Designing a nanobody against a Caulobacter halobacterial output domain-containing protein

An aspartate stands out at this site, a negative charge on a strand otherwise rich in valine and leucine. It belongs to a halobacterial output domain-containing protein from an unclassified Caulobacter, and the sequence here may be just one domain of that protein. The binder is a 114-residue nanobody. All structures and binding effects below are computed rather than measured, so they may be mistaken.

Target sequence: MTIKTIVARAELETPPLTAGNLLRRLAGRPLKTRPTLHEAEAVVRHNAGPEPRLTLSVEGFTVVVDTPAVDGCDCEVLDVNLKSSTPR

Starting nanobody: QVQLQESGGGLVQAGGSLRLSCAASGSILENARMGWYRQAPGKQREFVAISMGRIKALAGSVKGRFTISRDNAKNTVYLQMNSLEPEDTAVYYCNVKIHEERYWGQGTQVTVSA

Predicted starting complex, target first:
Amino acid sequence: MTIKTIVARAELETPPLTAGNLLRRLAGRPLKTRPTLHEAEAVVRHNAGPEPRLTLSVEGFTVVVDTPAVDGCDCEVLDVNLKSSTPR
Amino acid sequence: QVQLQESGGGLVQAGGSLRLSCAASGSILENARMGWYRQAPGKQREFVAISMGRIKALAGSVKGRFTISRDNAKNTVYLQMNSLEPEDTAVYYCNVKIHEERYWGQGTQVTVSA
């Protein structure tokens, strides 16, 4: 049993929360995006199996942090911290 | 200080749905981290979901079945739990993090029968 902190960083096309994008959302139009570096970490208790990892994605205005599934990993996610989002 | 009031737990058949609510007292900024953890008998507490501003995270074991949302006007976070399985049986705790302080609810029992 080991407690680990795992980190994921990804540069994702991310829509800023602007008046223009809010209007585009209401009109059903695609949002304008800009490259944005996201960093997240999770604290995991790893008992057995493959090493846990995180993936990052964007849905609408929301950045989604996918913590490791339990498939093959005997892991418990104890915490997730959303460290930063930095536009380029 | 922040006080948390949880509701919505109970007994449900496998495949069913429940919606948990956690209302926070006081002034909570949109960027405050609000979320859910759970603890099953004989296991350590595990992360379920968080919402912080425009960022959310869900544990892999609940992805696709659970949805986290919040109503900032009511300082309330919700956990919509669909397609419940017996393995989801646990006490569910609301958590709010403000600055470096963590606040916990008393927990609400969710029991999923086969």

Numbering runs sequentially along each chain, without an antibody numbering scheme. The aspartate is target Asp79, which forms salt bridges with the nanobody's Arg33 in CDR1 and Arg102 in CDR3, and a hydrogen bond with framework Tyr37. Nearby, framework Phe47 rests on target Thr67, Val77 and Val80. CDR2 lies along the target strand from Thr62 to Val65, pairing with it through the backbone, and also reaches target Leu82. Each mutant is compared with the baseline, the best design so far, which begins as the starting nanobody.

Ile55→Thr, in CDR2, leaves computed binding about where it was. The isoleucine packs against target Val63 and Leu82, while the smaller, more polar threonine keeps only Leu82. Some neighbouring contacts go too, including the nanobody's Ile50 on Leu82 and Lys56 on Val64. Apparently the isoleucine's full hydrophobic reach is dispensable.

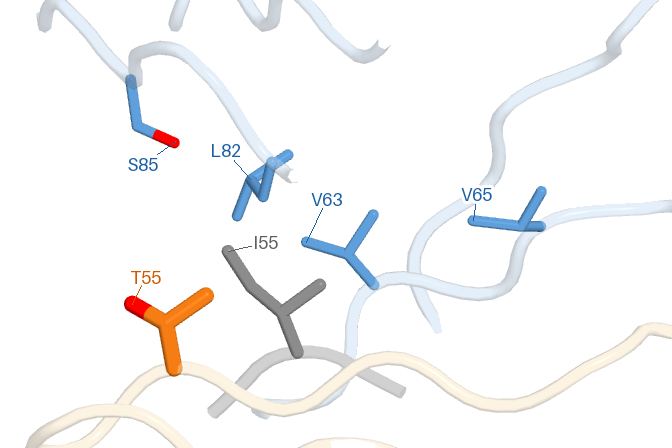
Ile55→Thr beside target Val63, Val65, Leu82 and Ser85, with the old side chain in gray, the new one in orange and target residues in blue. Only one of the repeated predictions is pictured each time, with dashes for its possible hydrogen bonds; the discussion ignores those that don't recur across predictions.

Ile50→Pro, also in CDR2, is predicted to diminish binding sharply. Ile50 sits against target Val80 and Leu82, but with proline the model finds no reliable placement for the nanobody. Proline lacks a backbone NH and restricts the chain's geometry, so it may distort the strand leading into the CDR2 loop.

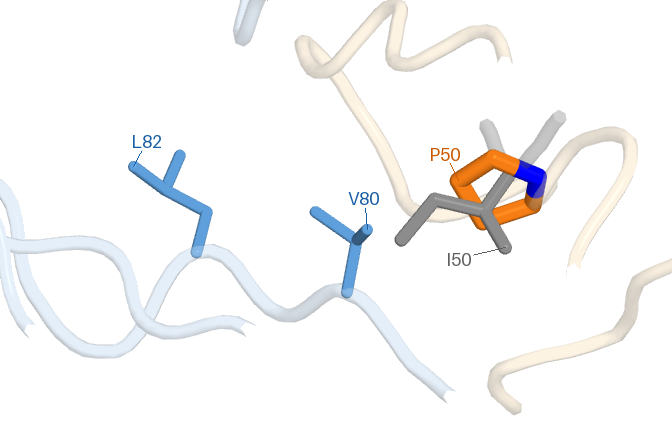
Ile50→Pro with target Val80 and Leu82.

With Ile55→Val, the nanobody is about as likely to bind, by the model. Like threonine, valine holds on to target Leu82 and gives up Val63. The nanobody's Ile50 also leaves Leu82, and Leu58 loses its backbone hydrogen bond to target Thr67. Since threonine and valine are similar in shape and fare alike, polarity seems to matter little for a short side chain here.

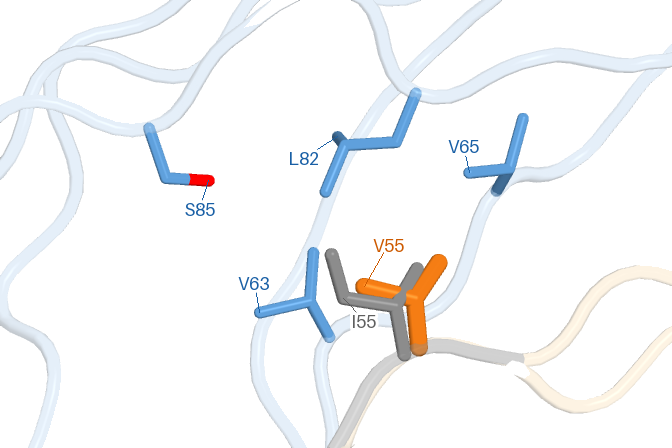
Ile55→Val with target Val63, Val65, Leu82 and Ser85.

Arg54→Ala in CDR2 makes little difference to computed binding. The arginine hydrogen-bonds to the backbone of target Pro15 and Phe61, leans on Leu17 and pairs through its own backbone with Val63. Alanine replaces all that with packing on Pro15, and a few contacts further along the nanobody disappear. The arginine looks busy, but it may be contributing little overall.

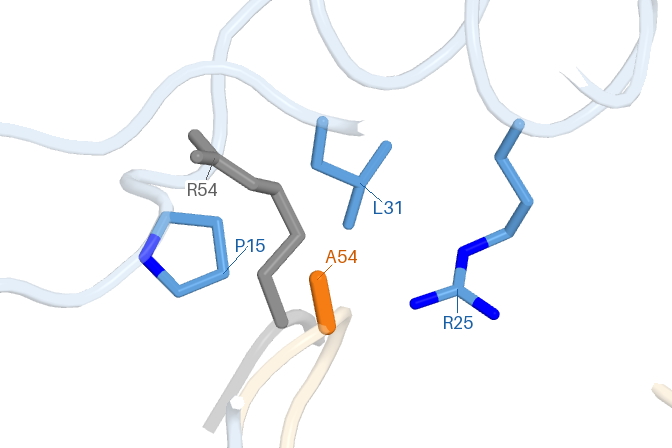
Arg54→Ala with target Pro15, Arg25 and Leu31, the old binder laid onto the new pose.

Ile50→Val is neither a better nor a poorer predicted binder. The shorter side chain only grazes target Val80 and no longer packs on Leu82, and the pose shifts. The nanobody's Arg33 and Tyr37 let go of Asp79 and hydrogen-bond to the backbone of Val77, while Met52 settles on Val80. These exchanges seem to cancel, which suggests that proline's trouble involves more than lost packing.

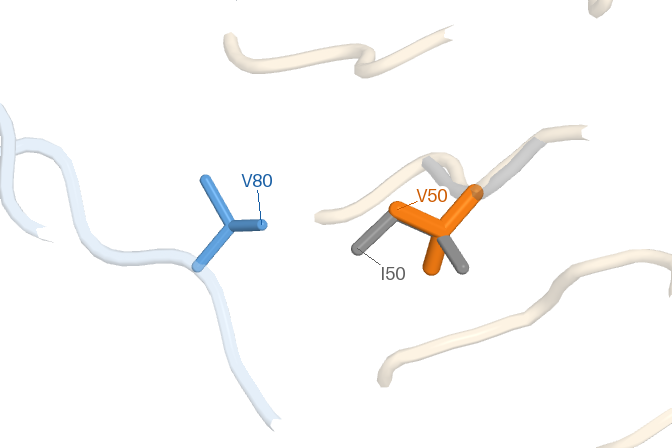
Ile50→Val with target Val80, the old binder laid onto the new pose.

Computed binding drops steeply with Ala57→Asn in CDR2. The alanine's methyl group sits against target Val65, in the stretch where the two backbones pair, and the mutant has no dependable pose. A likely explanation is that the larger amide cannot fit while the chains stay that close.

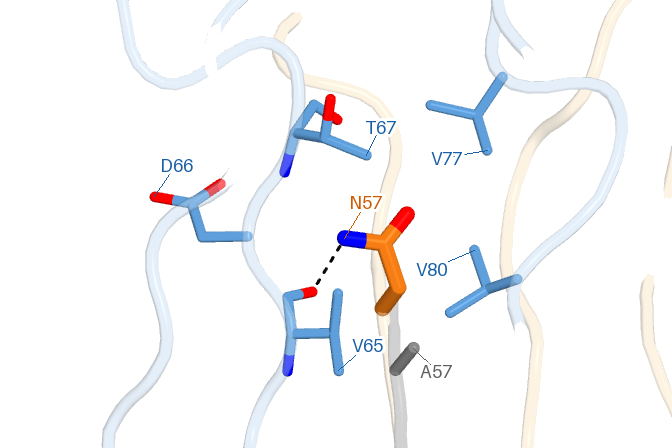
Ala57→Asn with target Val65, Asp66, Thr67, Val77 and Val80.

Ala59→Arg, at the end of CDR2, has no clear effect on predicted binding. Alanine only brushes target Thr67, and arginine adds equally faint contact with Cys73 and Cys75. The pose moves, so that the nanobody's Tyr37 trades Asp79 for Glu76 and the Val77 backbone, and Phe47 loses its backbone bond to Val77. The long side chain is tolerated but finds no firm partner.

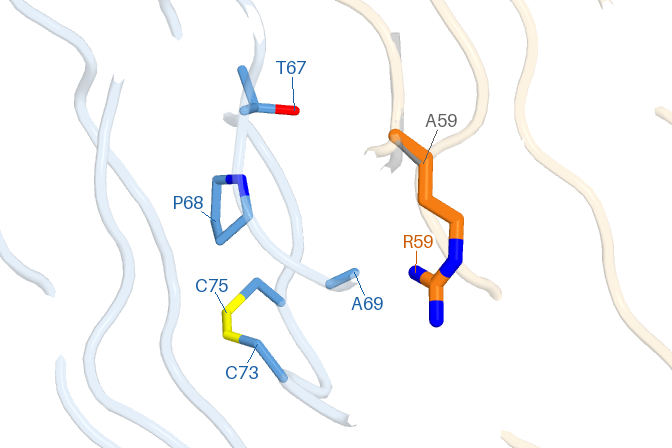
Ala59→Arg with target Thr67, Pro68, Ala69, Cys73 and Cys75, the old binder laid onto the new pose.

For Ala59→Ser, computed binding holds steady. Serine skims target Thr67 just as alanine does, and its hydroxyl picks up no hydrogen bond to the target. With so little changed at the interface, a neutral result makes sense.

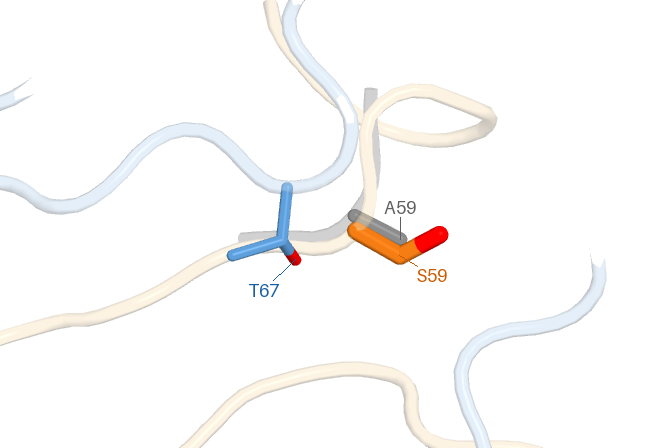
Ala59→Ser with target Thr67.

Ala57→Asp is far less likely to bind, by the model. As with asparagine, no trustworthy complex emerges to replace the one in which alanine packs on target Val65. Burying a carboxylate against valine would be costly, but the neutral amide fares badly too, so size may be the shared problem.

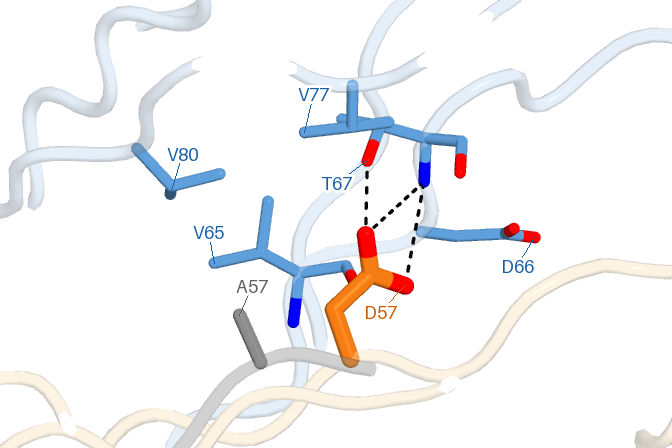
Ala57→Asp with target Val65, Asp66, Thr67, Val77 and Val80.

Ala59→Val is predicted to boost binding. Where alanine only grazes target Thr67, valine packs against Val77, although the nanobody's Lys56 loses its contact with Val64. A compact, branched hydrophobic group seems to suit this spot, since alanine and serine fall short of Val77 and arginine makes only glancing contacts elsewhere. This mutant becomes the baseline.

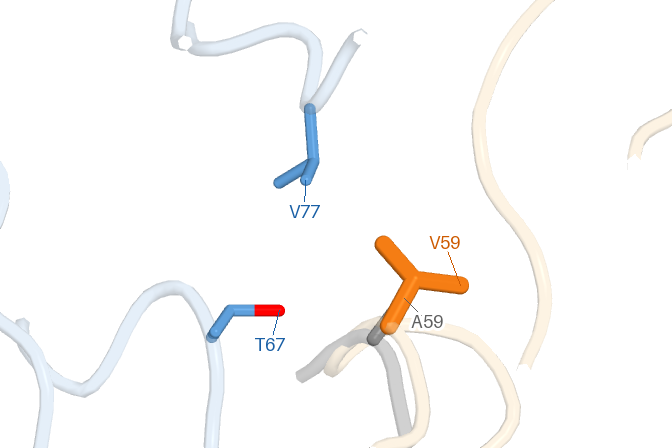
Ala59→Val with target Thr67 and Val77.

With Ile55→Arg added, computed binding goes up a great deal. Isoleucine touches target Val63 and Leu82, whereas arginine keeps Leu82 and extends to Ser84. Its long aliphatic stem can plausibly cover the leucine while the charged tip stays near polar surface and water, a reach that threonine and valine lack. No salt bridge appears, and the contacts explain only part of so large a gain. The baseline now carries both Val59 and Arg55.

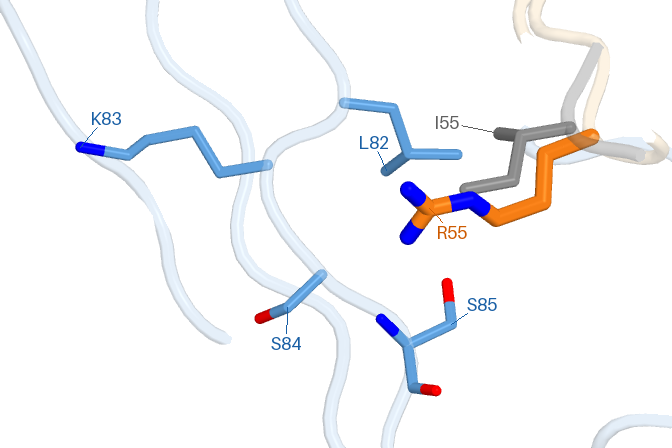
Ile55→Arg with target Leu82, Lys83, Ser84 and Ser85, the old binder laid onto the new pose.

Leu58→Trp in CDR2 gives a much poorer predicted binder. In the current baseline, Leu58 pairs backbone to backbone with target Val65. Tryptophan packs on Val64 but loses that pairing, and a new hydrogen bond from the nanobody's Arg55 to target Ser85 does not make up for it. The bulky ring probably keeps the strands from lining up.

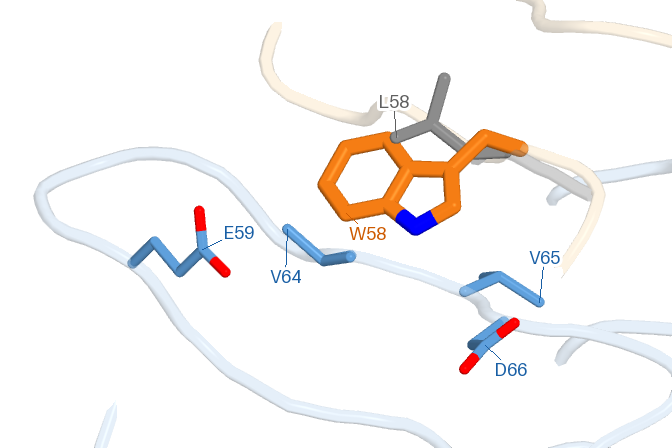
Leu58→Trp with target Glu59, Val64, Val65 and Asp66, the old binder laid onto the new pose.

Computed binding goes down with Lys56→His, another CDR2 substitution. Both residues pack on target Thr62 and pair with the Val63 backbone, so the contacts do not explain the loss. Lysine's flexibility or positive charge might matter, but that is only a guess.

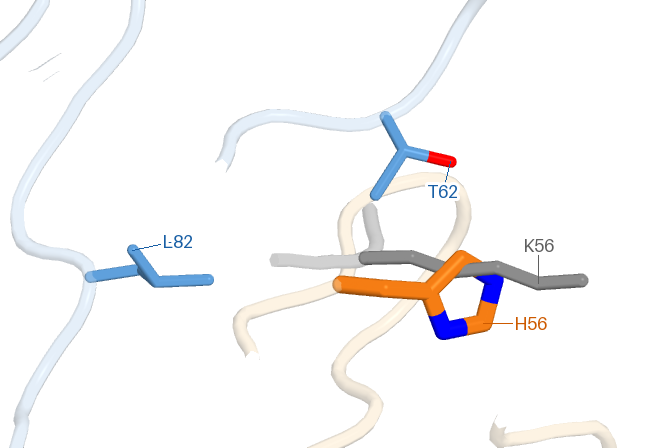
Lys56→His with target Thr62 and Leu82.

Asn95→Tyr, at the base of CDR3, is predicted to diminish binding. Neither side chain makes lasting contact with the target, and the mutant even gains a hydrogen bond between the nanobody's Arg55 and target Ser85. The cause is unclear, though a large ring could disturb the nanobody residues that surround target Asp79.

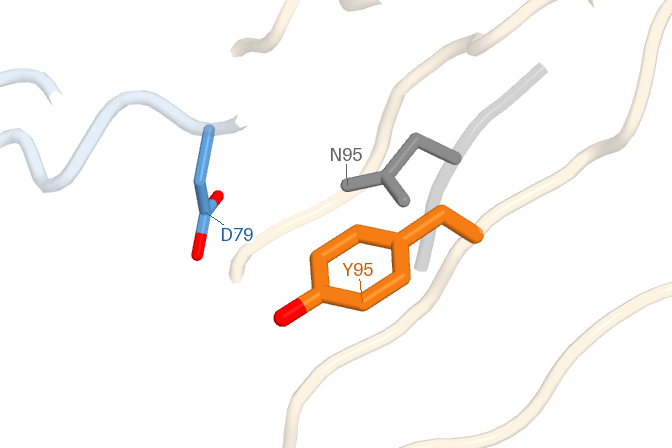
Asn95→Tyr with target Asp79.

Arg54→Glu makes the nanobody more likely to bind, by the model. In this baseline Arg54 simply packs on target Leu17, and glutamate does the same. The gains are elsewhere: the nanobody's Arg55 packs on Ser85, Leu58 packs on Val64, and Gly60 pairs with the Val65 backbone. Removing a positive charge alone changed little when alanine was tried in the starting design, so the negative charge may help, perhaps by steadying CDR2 next to Arg55 and Lys56. Glu54 joins the baseline.

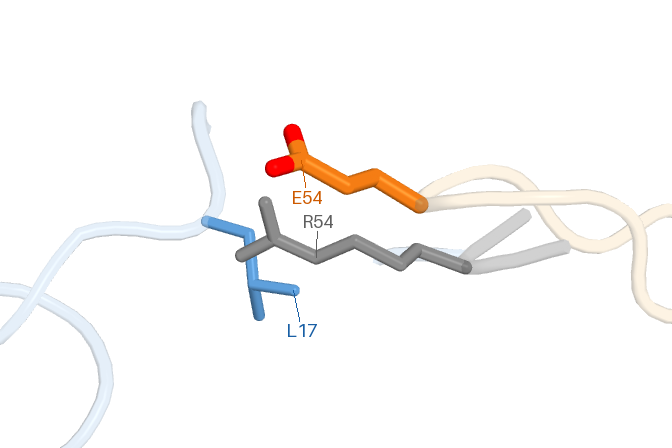
Arg54→Glu with target Leu17.

Ala57→Ile sends computed binding far down. The alanine, which by now packs on target Val63, gives way to an isoleucine resting on Leu82. The nanobody's Phe47 loses Leu78, Arg55 loses Ser85 and Leu58 loses Val64, while new contacts form with target Leu17, Leu22 and Arg45. A hydrophobic replacement thus does as poorly as the polar ones, which points to limited room at position 57.

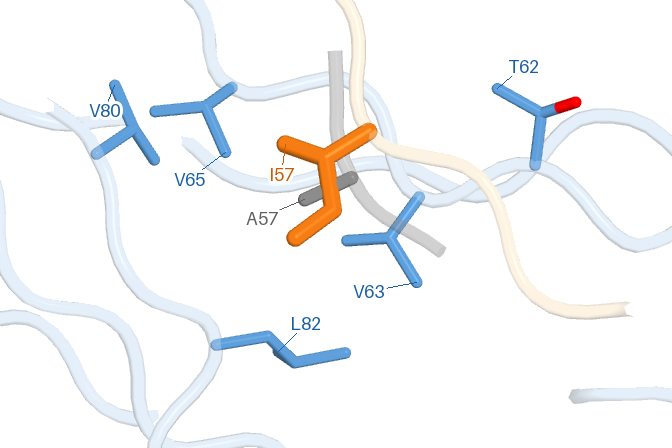
Ala57→Ile with target Thr62, Val63, Val65, Val80 and Leu82.

Ile28→His in CDR1 is a poorer predicted binder. Neither residue touches the target consistently, so the effect is presumably indirect. The nanobody's Glu46 comes close to the like-charged target Glu76, Leu58 loses its backbone pairing with Val63, and Arg55 leaves Ser85, while Ile50 replaces Met52 on Leu82. These changes could account for the decline, though how the substitution causes them is unclear.

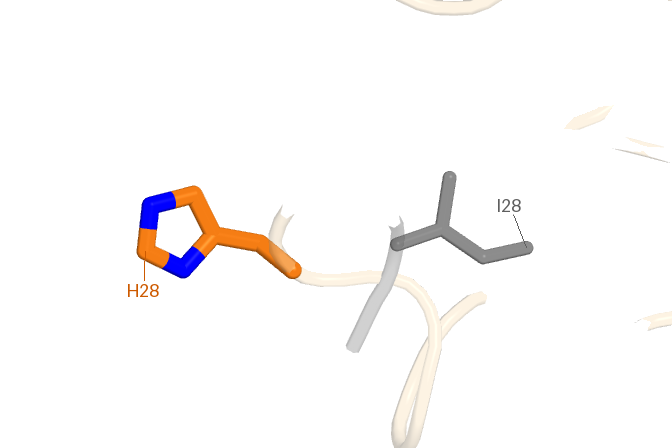
Ile28→His, with no target residue close enough to be drawn.

The best design overall carries Arg54→Glu, Ile55→Arg and Ala59→Val. It is a far better predicted binder than the starting nanobody, and the model is confident about its interface.

Final nanobody: QVQLQESGGGLVQAGGSLRLSCAASGSILENARMGWYRQAPGKQREFVAISMGERKALVGSVKGRFTISRDNAKNTVYLQMNSLEPEDTAVYYCNVKIHEERYWGQGTQVTVSA

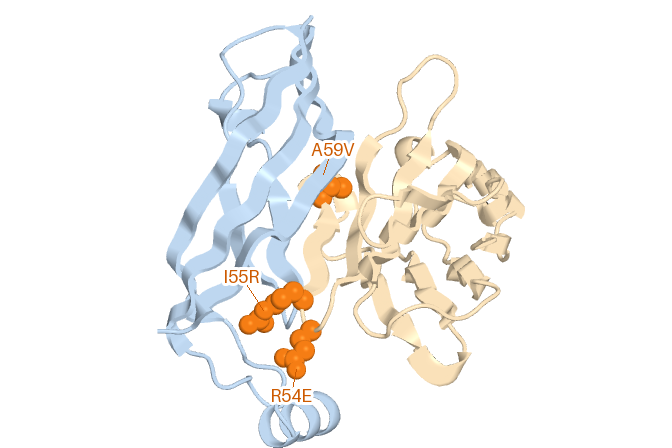
The final complex, with the target in pale blue, the binder in pale orange and the side chains that differ from the start as orange spheres.

For this target, the predictions favor a binder that pairs its backbone with the Val63 to Val65 strand and covers the hydrophobic surface beside it. In the final design, the nanobody's Lys56, Leu58 and Gly60 supply that pairing, Phe47 lies across target Val77 to Val80, and Met52 covers Leu82. Arg33, Tyr37 and Arg102 surround target Asp79, and Lys43 forms a salt bridge with Glu76. Phe47, Met52, Gly60 and those polar partners were never substituted, so their importance is inferred from contacts alone.

Within CDR2, the predictions favor a very small side chain at 57, a compact hydrophobic one at 59 to meet target Val77, a long arginine at 55 running past Leu82 toward Ser84 and Ser85, and glutamate at 54 beside Leu17. They prefer lysine to histidine at 56 and accept isoleucine or valine at 50. They argue most strongly against enlarging Ala57, placing tryptophan at 58 or putting proline at 50, all of which probably disturb how CDR2 lies against the target. They also disfavor histidine at 28 and tyrosine at 95, even though neither position makes steady contact with it.